The target is a BlaI/MecI/CopY family transcriptional regulator from Butyrivibrio.

Target sequence: MKSYSLNTREKTIMELLWSSDTGLTSIEMLNKLDDADWNKLNIFRTINSLIDKDLIKVSGFEQYNTQYARRFTYSITQEEYAARLLEAGGLTFRSLGNIAMAMIKNDGDEDEDSREELIESLQEIIDNLKKESSEKNKQER

Starting nanobody, numbered sequentially along the chain: EVQLVESGGGLVQTGDSLRLSCAASGSDIENYHFAWFRQAPGKQRELVARVNDEGSTKYADFAKVRFTISRDTAKQTVYLQMSSLRPEDTAVYYCAVMDFEFEYWGQGTQVTVSS

Every structure and outcome here is computed, so better and worse reflect predictions, not measured affinities.

Does Asp53→His, in the binder's CDR2, leave the target more firmly bound? The starting sequence, our working design, has no reliable docked position, so its residues have no contacts to report. No, the predicted hold is less firm. The variant also lacks a trustworthy pose, though the lost negative charge may matter.

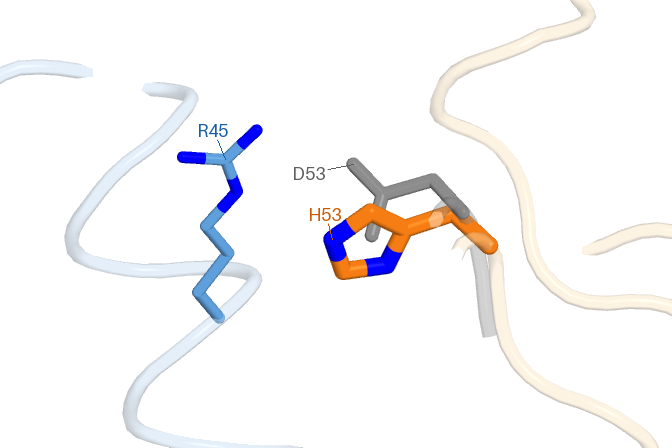
Asp53→His near target Arg45, with the old side chain gray, the new one orange and target residues blue. The close-ups each come from a single predicted structure, whose polar contacts are dashed; the discussion ignores those that don't recur across predictions.

Do Glu103→Trp and Tyr104→Asn, neighbors in CDR3, bring about stronger binding? No, predicted binding weakens. One position gains a bulky ring and the other loses one, but the placement stays uncertain and neither edit can be singled out.

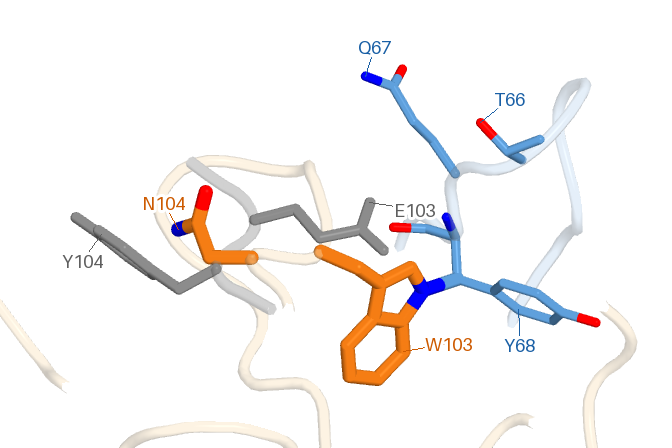
Glu103→Trp and Tyr104→Asn with target Thr66, Gln67 and Tyr68, the old binder laid onto the new pose.

Will Asp99→Ile, which puts a branched hydrophobic side chain in place of a CDR3 acid, let the binder engage more strongly? No, it is expected to engage less strongly. No dependable contacts emerge to explain why.

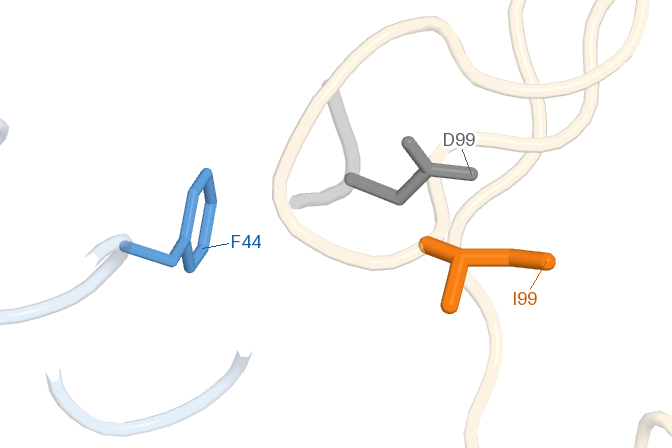
Asp99→Ile near target Phe44.

What about the small, polar Asp99→Ser at the same spot: gain, loss or wash? A predicted wash, so the working design stays. Ser99 does make a backbone hydrogen bond to target Arg70. Since serine is tolerated and isoleucine fares worse, size or polarity may matter more here than charge.

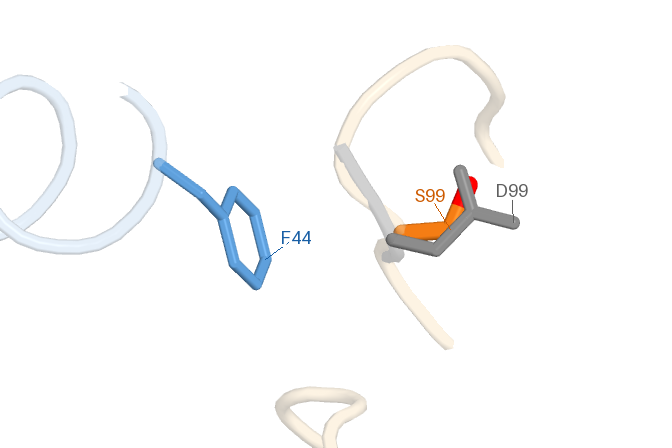
Asp99→Ser near target Phe44.

Does Glu54→Ser, which shortens a CDR2 side chain and removes its charge, leave binding better or worse? Neither; computed binding looks about equal, and the edit is not kept. Ser54 makes no lasting contact with the target, and the glutamate seems dispensable in this background.

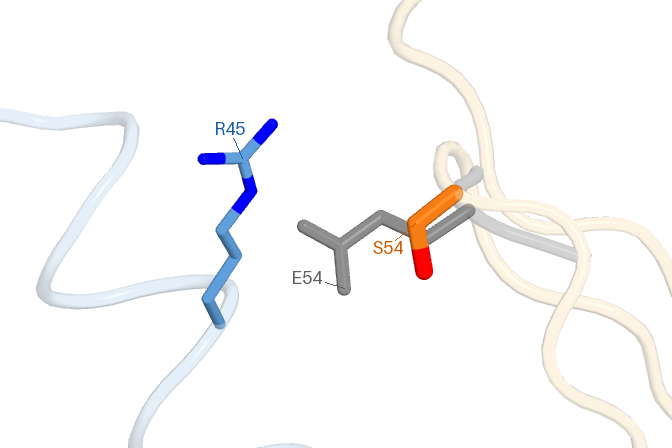
Glu54→Ser near target Arg45.

Is the CDR3 pair Phe102→Asp and Glu103→Met neutral for binding? No, it is predicted to be detrimental. The pair moves an acid one place along the loop and gives up an aromatic ring. Either could be costly, and there is no reliable pose to decide between them.

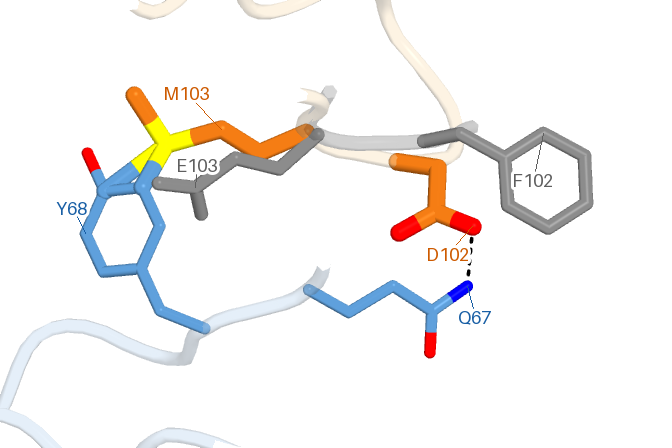
Phe102→Asp and Glu103→Met with target Gln67 and Tyr68, the old binder laid onto the new pose.

Is the target held more firmly with Arg50→Lys in CDR2 and Glu103→Arg in CDR3? No, less firmly, by prediction. The first edit preserves a charge and the second reverses one, but the docking remains too uncertain to blame either.

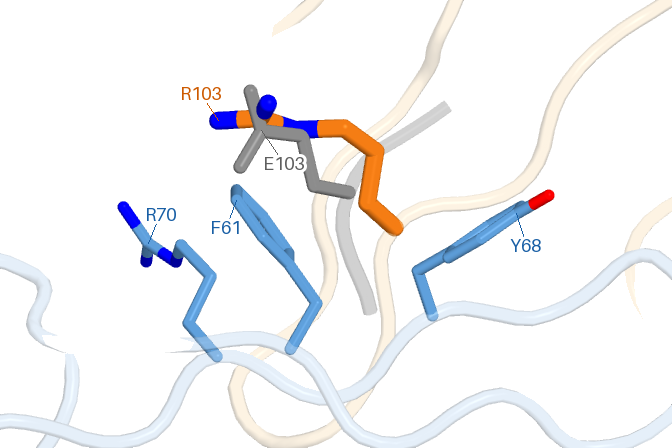
Glu103→Arg with target Phe61, Tyr68 and Arg70.

Does combining Asp99→Ala with Phe100→Leu in CDR3 strengthen binding? No, modelled binding weakens, again without a settled pose. Serine was tolerated at 99, which casts some suspicion on losing the ring at 100, although alanine may carry its own cost.

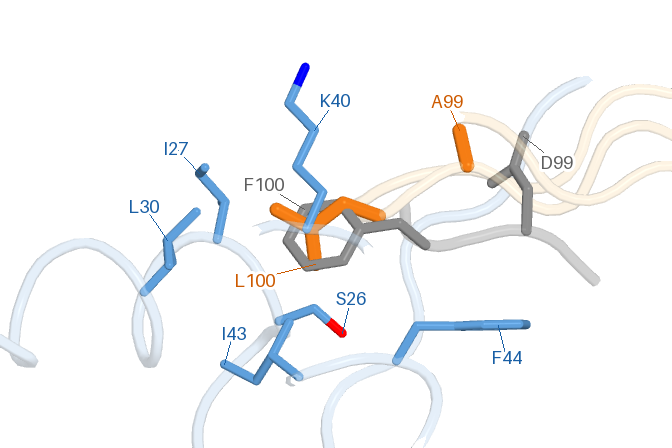
Phe100→Leu and Asp99→Ala with target Ser26, Ile27, Leu30, Lys40, Ile43 and Phe44.

Will Phe100→Leu let the binder engage more strongly when paired with Glu103→Tyr? No, the prediction is for weaker engagement, with no credible placement. Leucine keeps the hydrophobic character of phenylalanine but not its broad, flat face. That may matter, though neither leucine variant tests it alone.

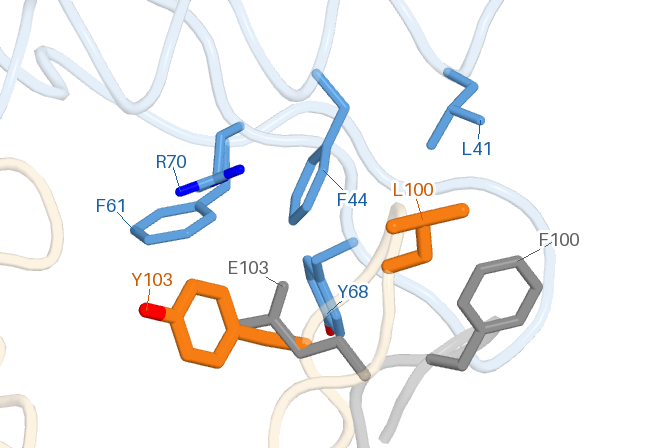
Phe100→Leu and Glu103→Tyr with target Leu41, Phe44, Phe61, Tyr68 and Arg70, the old binder laid onto the new pose.

Take Phe100→His on its own: gain, loss or wash? A computed loss. The pose is still unresolved, but this time the effect belongs to position 100. Histidine offers a smaller, more polar ring, so the site probably favors a large hydrophobic one.

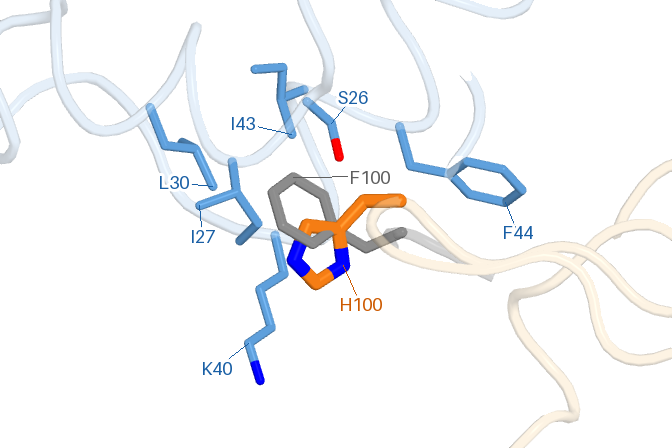
Phe100→His with target Ser26, Ile27, Leu30, Lys40, Ile43 and Phe44.

Is binding better or worse with Lys58→Val in CDR2 and Phe100→Ser in CDR3? Worse, in the prediction, and no reliable complex forms. Serine removes nearly all the hydrophobic surface at 100, which fits the histidine result, but losing the lysine could also contribute.

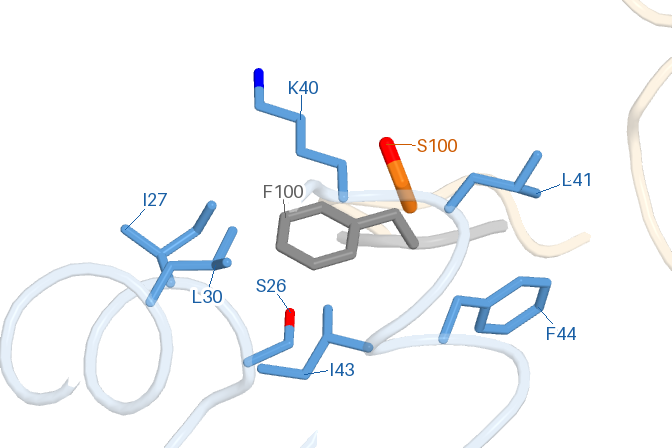
Phe100→Ser with target Ser26, Ile27, Leu30, Lys40, Leu41, Ile43 and Phe44.

Are Lys58→His and Phe100→Asp together a neutral change? No, they are expected to be detrimental, and the binder remains unplaced. A charged aspartate is plausibly a poor substitute for a hydrophobic ring, though its effect cannot be separated from the edit at 58.

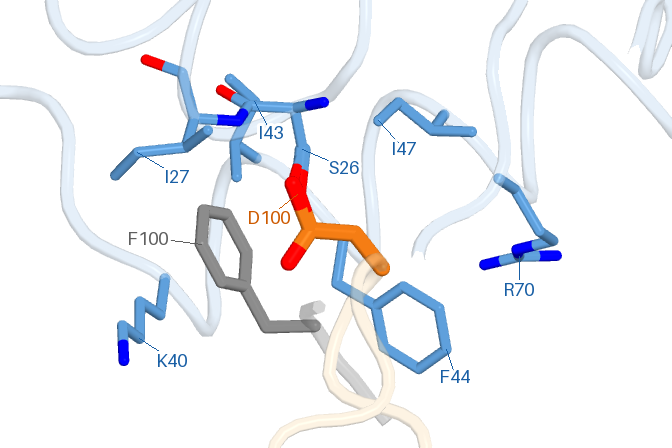
Phe100→Asp with target Ser26, Ile27, Lys40, Ile43, Phe44, Ile47 and Arg70.

Do Asn52→Thr in CDR2 and Phe102→Tyr in CDR3, both at positions without established contacts, leave the target more firmly bound? Yes, the predicted hold is firmer, and this variant becomes the working design.

It also has a pose we can read. Tyr102 lies against target Tyr64, Gln67, Tyr68 and Ala69, in the target's strands, while Thr52 makes no consistent contact. A ring with a hydroxyl may suit that mixed aromatic and polar surface. Threonine could still help by shaping CDR2, so the credit stays with the pair.

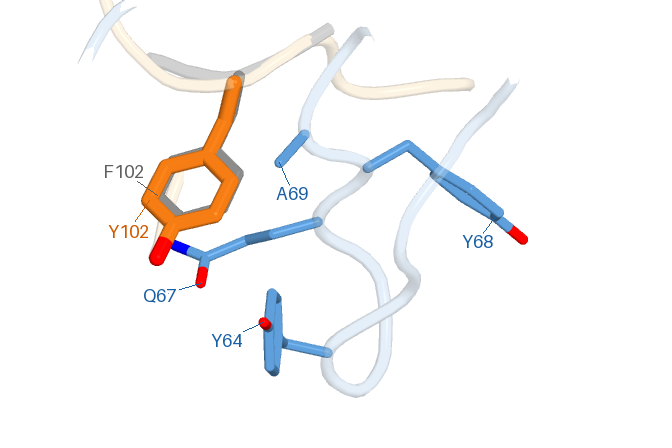
Phe102→Tyr with target Tyr64, Gln67, Tyr68 and Ala69.

The binder's Asn31, in CDR1, rests against target Leu41. Does Asn31→Asp bring about stronger binding? No, predicted binding matches the working design, and asparagine stays. Asp31 touches the same leucine. The two side chains are nearly the same shape, which may be all this contact requires.

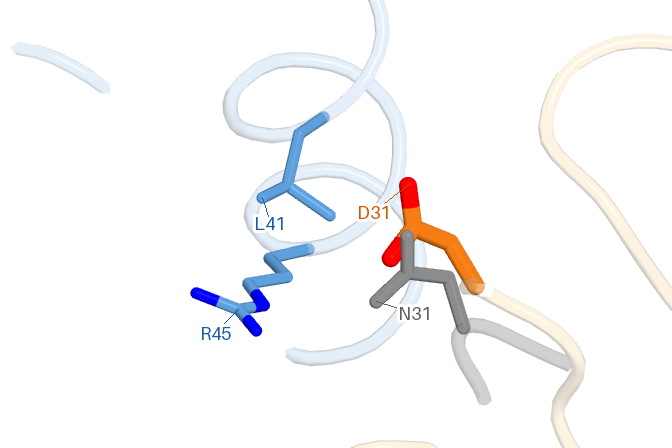
Asn31→Asp with target Leu41 and Arg45.

The binder's Glu101, in CDR3, leans on target Ile27. Will Glu101→Tyr let it engage more strongly? No, predicted engagement is far weaker, and the reliable pose is lost. An aromatic ring might seem a natural partner for isoleucine, but it may be too bulky here, or the loop may depend on the acid. The single packing contact does not explain so large a drop.

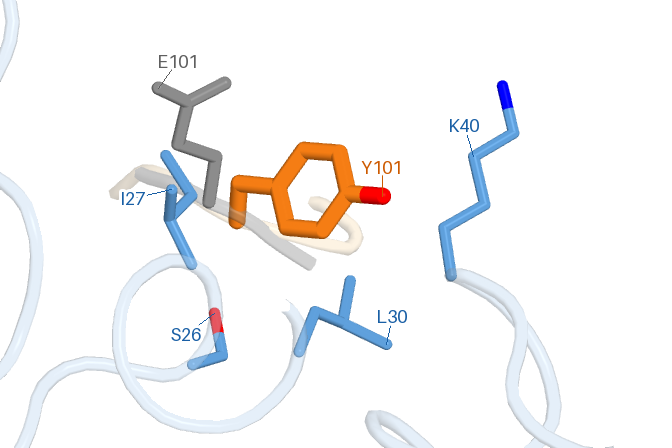
Glu101→Tyr with target Ser26, Ile27, Leu30 and Lys40.

In CDR1, Tyr32 has no regular contact with the target, while His33 touches target Phe44 and Asn48 and hydrogen-bonds to the latter. Are Tyr32→Trp and His33→Asn a gain, a loss or a wash? A large predicted gain, and both edits join the working design.

Trp32 likewise makes no steady contact. Asn33 keeps the packing with Phe44 and the hydrogen bond to Asn48, but no longer packs against Asn48. The new contacts appear in CDR2: Thr52 meets target Asn48, Ser56 hydrogen-bonds to target Asp52, and Lys58 forms a salt bridge with target Asp54. Perhaps the smaller residue at 33 lets CDR2 settle against the helix, or tryptophan supports the loops from within. Neither edit is tested alone.

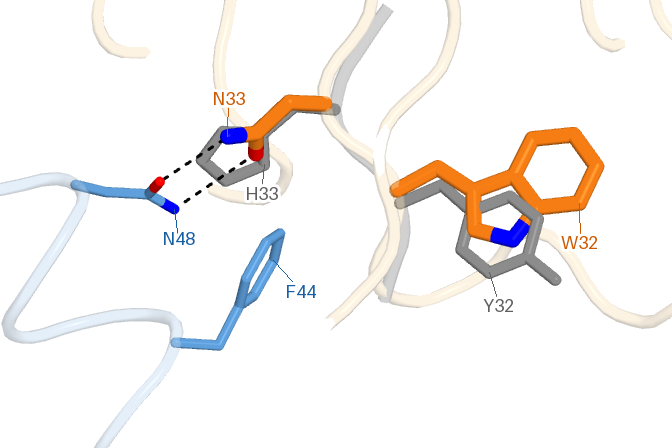
His33→Asn and Tyr32→Trp with target Phe44 and Asn48.

The binder's Asp53 now forms a salt bridge with target Arg45. Does Asp53→Glu leave binding better or worse? Far worse, as modelled, with the binder no longer reliably placed. Glutamate has the same charge but is one carbon longer, which may misplace the acid or crowd the helix. Histidine also fared worse here in the starting design, so the position appears to need both a negative charge and a short reach.

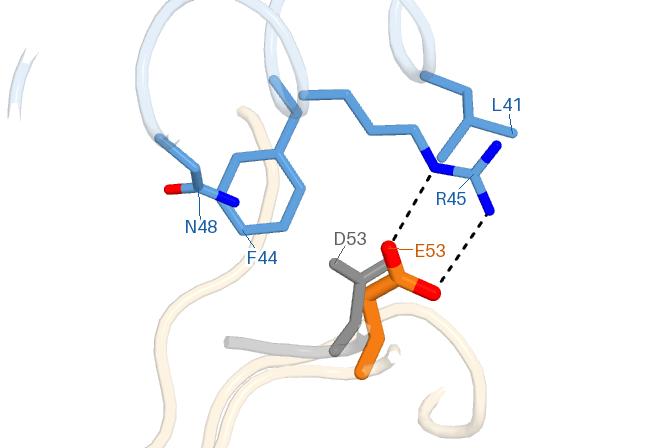
Asp53→Glu with target Leu41, Phe44, Arg45 and Asn48.

The binder's Glu103 packs against target Phe61 and Arg70, forms a salt bridge with that arginine, and shares a backbone-to-backbone hydrogen bond with target Tyr68. Is Glu103→Gln neutral for binding? No, it is predicted to be beneficial, and it is kept.

Gln103 retains the packing and the backbone bond while giving up the salt bridge. A neutral amide of similar shape may be easier to bury beside Phe61, though the contacts alone do not explain the gain. The tryptophan, methionine, arginine and tyrosine variants all fared worse, so simply removing the acid may not suffice, but each carried a second edit and was built on the starting design.

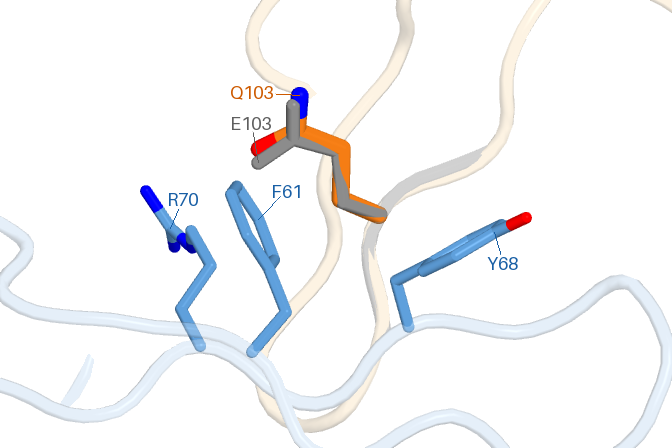
Glu103→Gln with target Phe61, Tyr68 and Arg70.

That variant is the best overall, carrying Tyr32→Trp, His33→Asn, Asn52→Thr, Phe102→Tyr and Glu103→Gln. It has a confidently modelled interface and is predicted to bind far better than the starting nanobody.

Final sequence: EVQLVESGGGLVQTGDSLRLSCAASGSDIENWNFAWFRQAPGKQRELVARVTDEGSTKYADFAKVRFTISRDTAKQTVYLQMSSLRPEDTAVYYCAVMDFEYQYWGQGTQVTVSS

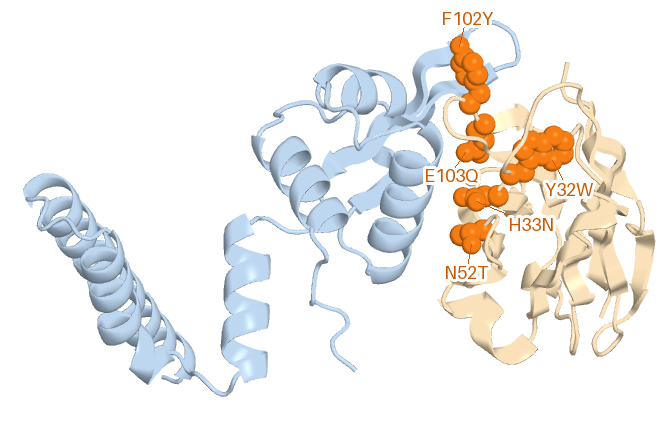
The whole final complex, with the target pale blue, the binder pale orange and side chains that differ from the start as orange spheres.

For this target, the predictions favor a CDR3 that spans the helices and the strands. The binder's Phe100 sits among target Ser26, Ile27, Leu30, Lys40, Ile43 and Phe44, with a backbone hydrogen bond to Ser26. This largely hydrophobic patch appears to want a large nonpolar ring, and Glu101 is favored next door. Along the strands, the preferred arrangement has Tyr102 against target Tyr64, Gln67 and Ala69, and neutral Gln103 against Phe61 and Arg70 with its backbone paired to Tyr68. The binder's Met98, Tyr104 and framework Trp105 add contacts with target Arg70, Gln67 and Tyr68, respectively.

Along the helix bearing target Phe44 and Asn48, the predictions favor compact polar residues, Asn33 and Thr52, with Trp32 alongside, and matched charges around them. The binder's Asp53 and Glu54 pair with target Arg45, its Arg50 and Ser56 with target Asp52, and its Lys58 with target Asp54. Of these charged positions, 53 shows the clearest requirement, a short acid.

The predictions argue against lengthening or replacing the binder's Asp53, putting smaller or polar residues at 100, placing tyrosine at 101, or using isoleucine at 99. They also caution against judging an edit by charge alone: keeping the charge at 53 does not preserve the modelled interface, while giving up a salt bridge at 103 improves it.